Engineer: The target is phosphoribosylpyrophosphate synthetase from the Bacteroidota/Chlorobiota group.

Target sequence: MNRDFDTLSQAMNALREEGYVEDFNLKQNCIECRNGEYKIFHDEFEVDEYFRFEGMSDPGDSSILYAISSDKYKLKGQLVNGYGIYSESITDEMLEKIKV

Starting nanobody: DVQLVESGGGLVQPGGSLRLSCAASGRTSSIISMGWFRQAPGKEREFIGAINTITGTTYYAVSEKGRFTISRDNSKNTLYLQMNSLRPEDTAVYYCAAALGFVNGGDEGDYNYWGQGTLVTVSS

All structures and binding changes here are computer predictions, not laboratory measurements.

What does the nanobody mutation N104T do, numbering sequentially along each chain?

Analyst: Predicted binding is stronger, and this mutant becomes the current lead. In CDR3, Asn104 rests against target Cys33 and Asn35 and hydrogen-bonds to the Asn35 backbone. Threonine keeps the bond without that packing, so the contacts don't explain the gain. Its branched side chain may steady the loop.

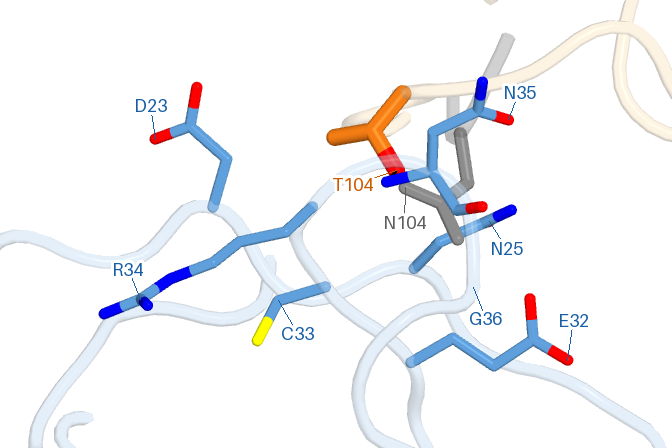
N104T is shown with the old side chain in gray, the new one in orange and target residues, including Cys33 and Asn35, in blue. Only one of the repeated predictions is pictured each time, with dashes for its possible hydrogen bonds; the text follows the consensus of the predictions, so the two can differ.

Engineer: What about R27G with D107K?

Analyst: The pair is predicted to diminish binding sharply. In the current lead, Arg27 in CDR1 forms salt bridges with target Asp58 and Asp61, and Asp107 in CDR3 forms one with target Lys27. The mutant has no reliable placement. Glycine removes one charge and lysine would face a like charge, so either could be responsible.

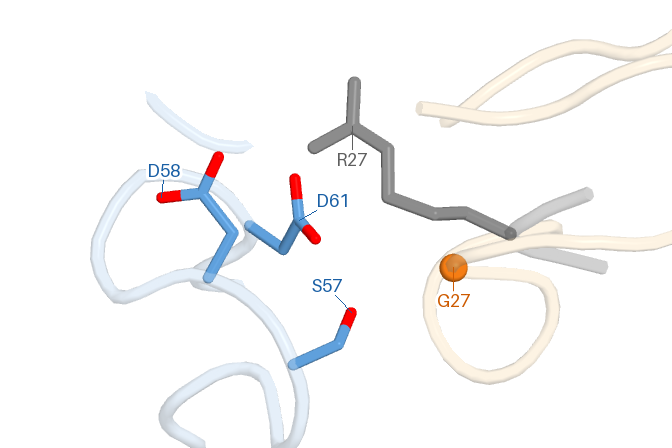
R27G is shown near target Asp58 and Asp61.

Engineer: How does T104Y with N112I fare?

Analyst: It ranks lower, so Thr104 stays. Tyrosine lies against target Asp23, Asn25, Cys33 and Asn35, and bonds to the backbone of Asp23 instead of Asn35. Farther along CDR3, Ile112 packs against target Ile85, which asparagine only grazes. More contact does not help here. Losing the Asn35 bond may matter, though the two mutations aren't separated.

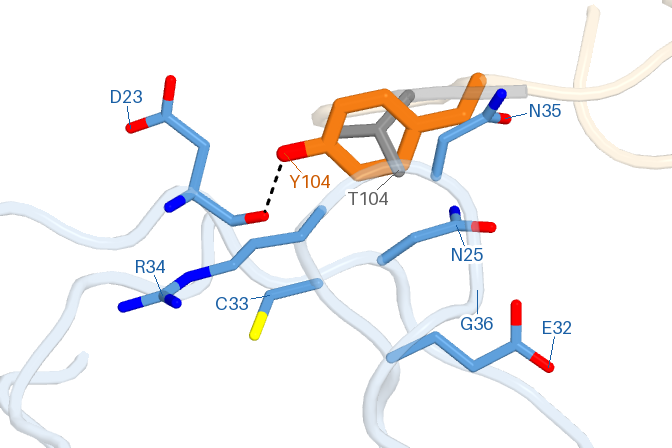
T104Y appears among target Asp23, Asn25, Cys33 and Asn35.

Engineer: And I54F together with T104D?

Analyst: Predicted binding is far weaker, with no dependable bound structure. In the current lead, Ile54 in CDR2 sits against target Ser9 and Met12, while Thr104 bonds to the target's Asn35 backbone. Phenylalanine might crowd the helix carrying Met12, or aspartate might be repelled by nearby target Asp23.

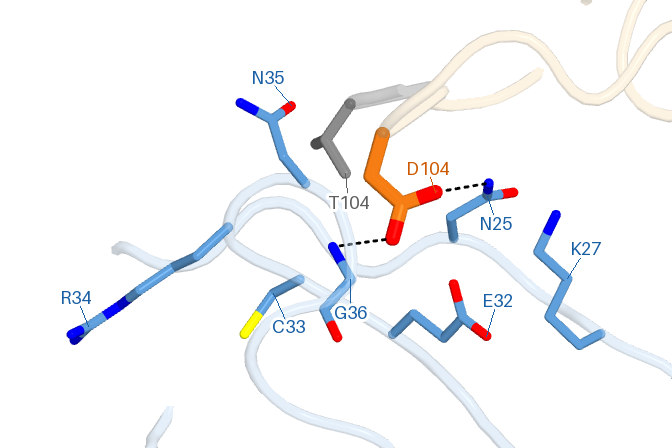
T104D is drawn with target Asn25, Cys33 and Asn35.

Engineer: What happens with L100N and G105S?

Analyst: They are expected to reduce affinity greatly. Both sit in CDR3, where Leu100 packs against target Ile85 and Gly105 brushes target Asn35. The mutant's contacts are uncertain. Asparagine would make a hydrophobic contact polar, and serine could restrict a backbone shape that glycine allows.

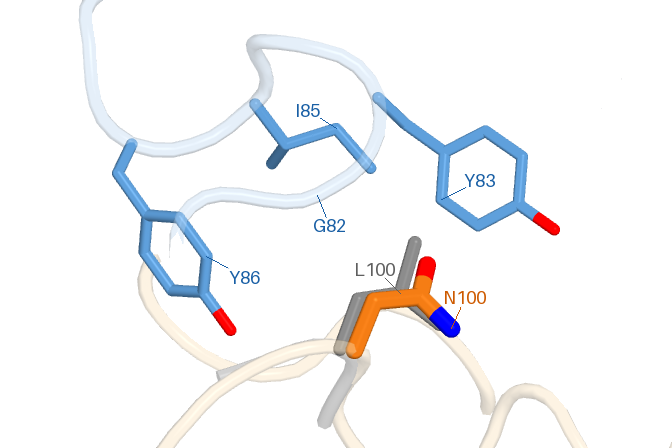
L100N is shown beside target Gly82, Tyr83 and Ile85.

Engineer: What does D107E do by itself?

Analyst: It is predicted to be severely damaging. Binder Asp107 pairs with target Lys27, and although glutamate keeps the charge, the nanobody can no longer be placed with confidence. The side chain is just one carbon longer, which suggests that the site depends on aspartate's reach or its influence on loop shape.

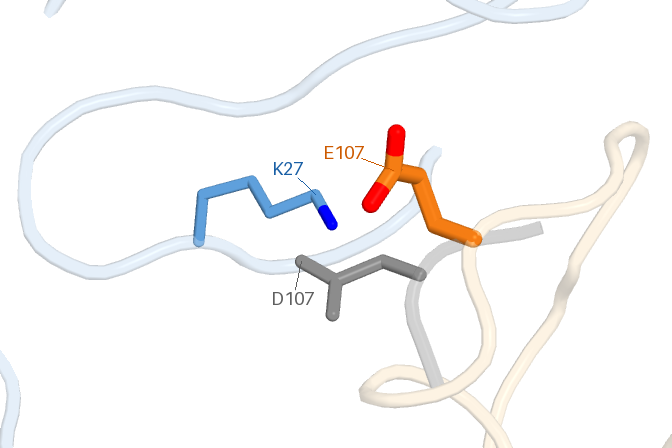
D107E is drawn with target Lys27.

Engineer: How about Y59R with F102H?

Analyst: That mutant ranks far lower and has no trustworthy pose. Tyr59, in CDR2, packs against target Asp23 and hydrogen-bonds to it. Phe102, in CDR3, nestles among target Met12, Asp23, Phe24, Gln78, Leu79 and Val80. Polar histidine probably suits that largely hydrophobic patch poorly, but losing the tyrosine could also contribute.

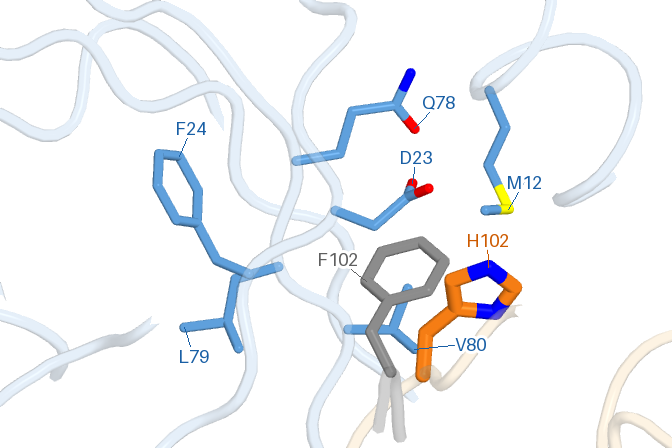
F102H appears among target Met12, Phe24, Gln78 and Val80.

Engineer: What about T57R alone?

Analyst: It is predicted to be tolerated, ranking about level with the current lead, and is not carried forward. Thr57 in CDR2 hardly reaches target Asp23, whereas arginine hydrogen-bonds to the backbone of target Val21. Binder Arg27 also gains packing against target Asp58. The cost of ordering a long, flexible side chain may offset these additions.

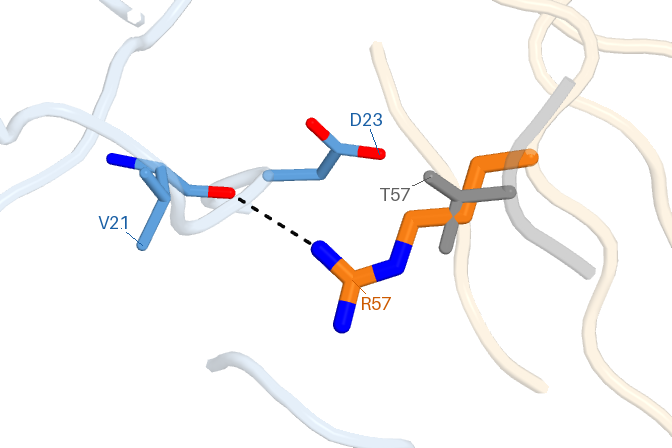
T57R is shown near target Val21 and Asp23.

Engineer: And D107W?

Analyst: Predicted binding falls steeply. Tryptophan cannot reproduce aspartate's salt bridge to target Lys27, and no convincing complex emerges. Together with the glutamate and lysine mutants, this suggests that binder position 107 needs to be both short and acidic.

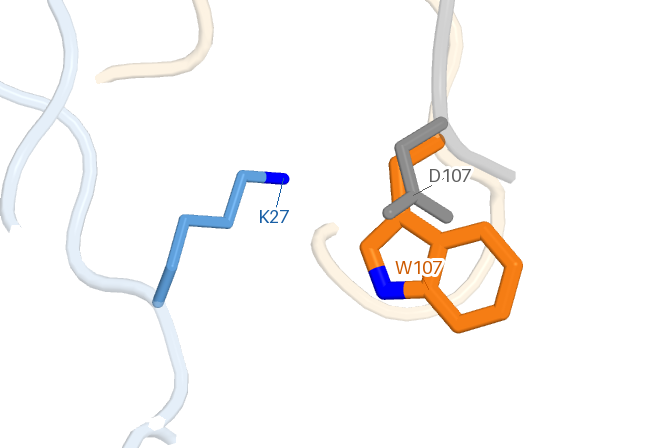
D107W is drawn beside target Lys27.

Engineer: What comes of I32F with I54L?

Analyst: The pair is predicted to boost binding, and both join Thr104 in the current lead. In CDR1, Ile32 contacts target Val80, while phenylalanine spans from that strand residue to Leu8 on a target helix. Binder residue 54 keeps target Met12 and trades Ser9 for Leu8, and binder Phe102 loses its contact with target Phe24. Fuller coverage of the hydrophobic patch is a plausible cause, but this mutant alone cannot assign the credit.

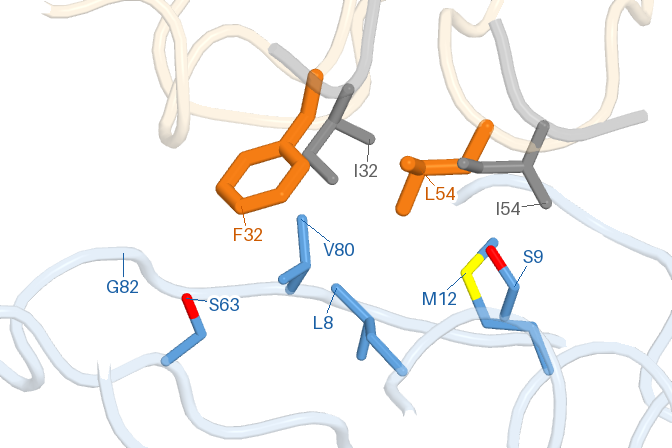
I32F and I54L are shown with target Leu8, Ser9, Met12 and Val80.

Engineer: How does G101D with T104Y do?

Analyst: It ranks far below the current lead, and its binding geometry is unresolved. Gly101 in CDR3 skims target Val80, so aspartate could push a charge against a hydrophobic surface. Binder Thr104 here leans on target Asp23 and bonds to the Asn35 backbone. Tyr104 still allows a defined pose in the earlier mutant, which casts some suspicion on Asp101, although the backgrounds differ.

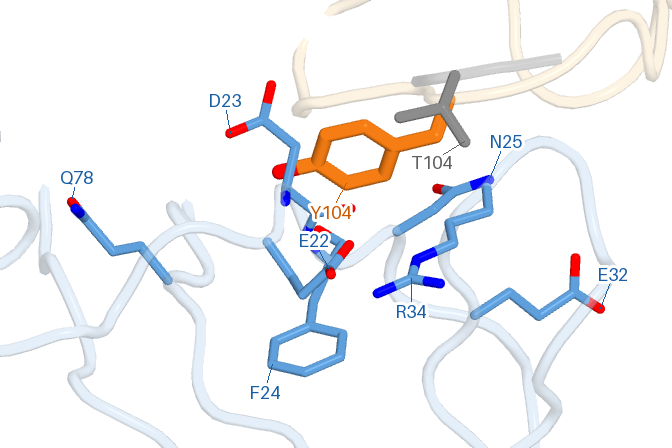
T104Y is laid onto the earlier design's pose, near target Asp23, Phe24 and Asn25.

Engineer: What about T55S plus D110E?

Analyst: A large loss of affinity is expected. Thr55 in CDR2 makes only glancing contact with target Met12 and Arg16, while Asp110 in CDR3 hydrogen-bonds to target Asn25 and forms a salt bridge with Lys27. The new contacts can't be assigned. Lengthening an acid that serves two partners seems the likelier problem, but it isn't tested alone.

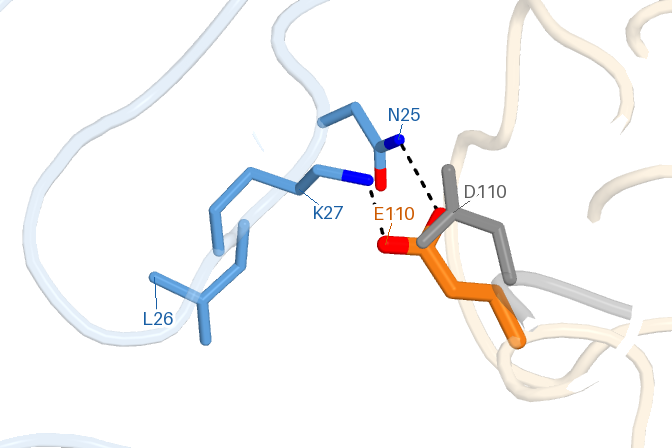
D110E appears beside target Asn25 and Lys27.

Engineer: And G105P?

Analyst: Proline is predicted to be highly damaging, leaving no credible docked arrangement. Binder Gly105 scarcely meets target Asn35, so direct contact doesn't explain it. Proline restricts the backbone and removes its amide hydrogen, which may disrupt the CDR3 shape that presents Thr104 and Asp107.

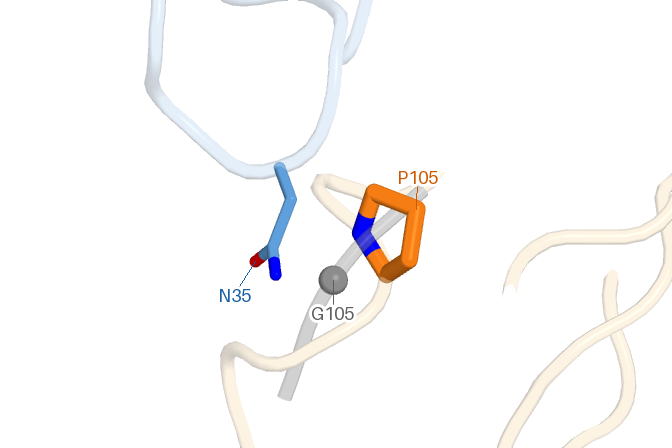
G105P is overlaid on the earlier design's pose beside target Asn35.

Engineer: What does F32I do?

Analyst: Predicted binding is weaker, so Phe32 stays. Isoleucine retains target Val80 but gives up Leu8. Because binder Leu54 is unchanged, this isolates a benefit of phenylalanine, probably its reach across both target residues.

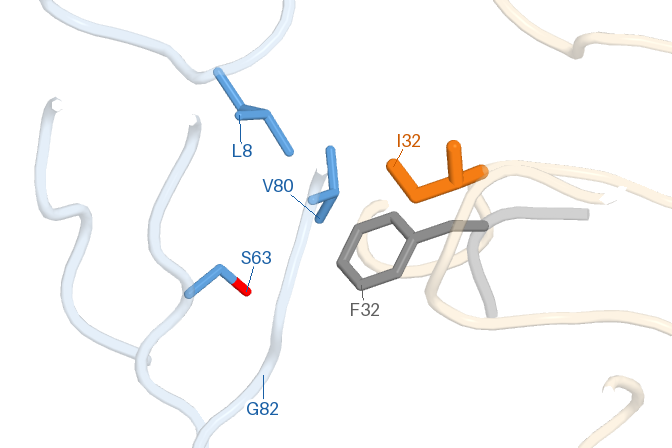
F32I is shown with target Leu8 and Val80.

Engineer: What happens with S30W and T104W?

Analyst: The mutant ranks much lower. In the current lead, Ser30 in CDR1 just grazes target Asp61, and Thr104 rests on target Asp23 while bonding to the Asn35 backbone. With both tryptophans present, the nanobody's position is uncertain. Either large ring could crowd the interface, and the result is consistent with the lower ranking of both Tyr104 mutants.

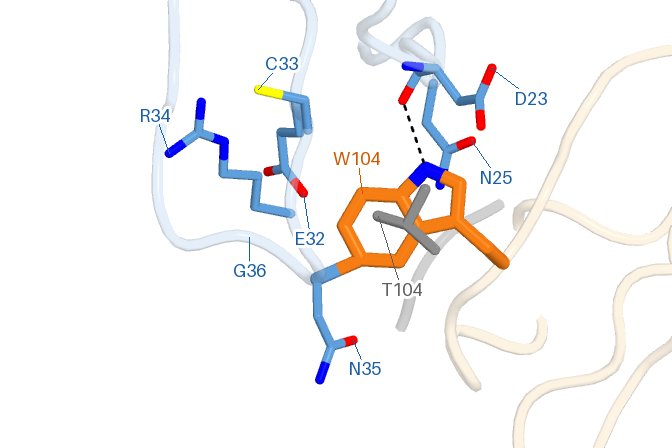
T104W is drawn among target Asp23, Asn25, Cys33 and Asn35.

Engineer: How about L54I with T57R?

Analyst: This combination is expected to enhance affinity and becomes the current lead. Binder residue 54 keeps target Met12 but releases Leu8, and Arg57 exchanges a faint contact with target Asp23 for a hydrogen bond to the Val21 backbone. Binder Phe32 gains target Met12, while Phe102 loses target Leu79. Since T57R makes little difference in the earlier Ile32 background, the gain could come from restoring Ile54 or from how these residues fit together with Phe32.

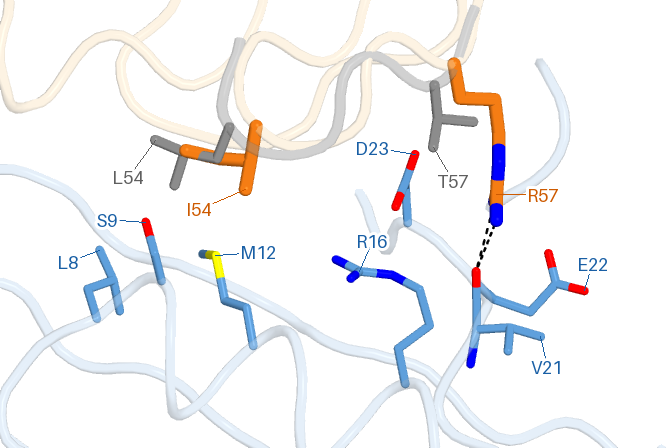
L54I and T57R are shown with target Leu8, Met12, Val21 and Asp23.

Engineer: And G101E with D110N?

Analyst: Predicted binding is far weaker, and the bound arrangement is in doubt. Binder Gly101 lightly touches target Val80, where glutamate would add bulk and charge. Binder Asp110 engages target Asn25 and Lys27; asparagine might keep the hydrogen bond but cannot form the salt bridge. Either mutation could account for the drop.

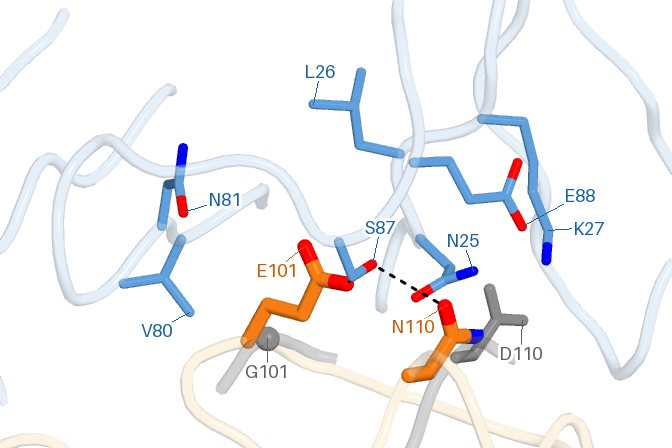
D110N and G101E appear with target Asn25, Lys27 and Val80.

Engineer: Which design ranks highest overall?

Analyst: It is the one carrying I32F, T57R and N104T, which ranks far above the starting nanobody and has a confidently predicted interface.

Final sequence: DVQLVESGGGLVQPGGSLRLSCAASGRTSSIFSMGWFRQAPGKEREFIGAINTITGRTYYAVSEKGRFTISRDNSKNTLYLQMNSLRPEDTAVYYCAAALGFVTGGDEGDYNYWGQGTLVTVSS

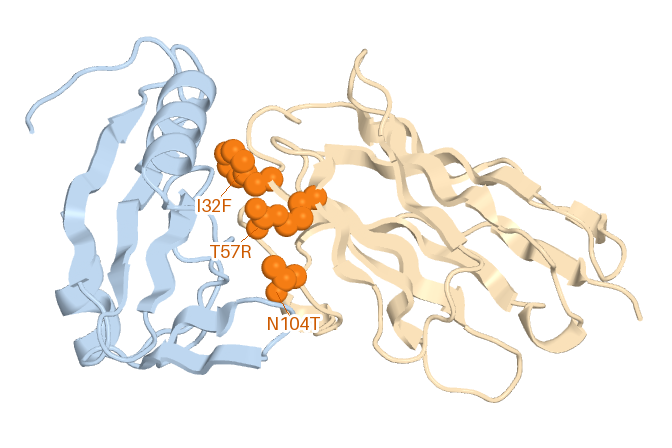
The whole final complex shows the target in pale blue and the binder in pale orange, with the side chains from I32F, T57R and N104T as orange spheres.

Engineer: What does this target want from a binder?

Analyst: The predictions favor hydrophobic cover over target Leu8, Met12 and Val80, supplied by aromatic Phe32 and Phe102 and aliphatic Ile54 on the binder. Nearby, binder Leu100 packs against target Tyr83 in the final design.

Around that core, they favor matched charges: binder Arg27 against target Asp58 and Asp61, and the short acids Asp107 and Asp110 against target Lys27. Hydrogen bonds complete the interface, from binder Asn52 and Tyr59 to target Asp23, from a compact Thr104 to the target's Asn35 backbone, and from Arg57 to its Val21 backbone, although that bond's own benefit is unclear.

The clearest things to avoid are replacing binder Asp107, even with glutamate, and putting proline at 105. Paired mutations also argue, less directly, against acids in place of binder Gly101, large aromatics or aspartate at 104, polar residues at 100 or 102, and changes to Arg27 or Asp110.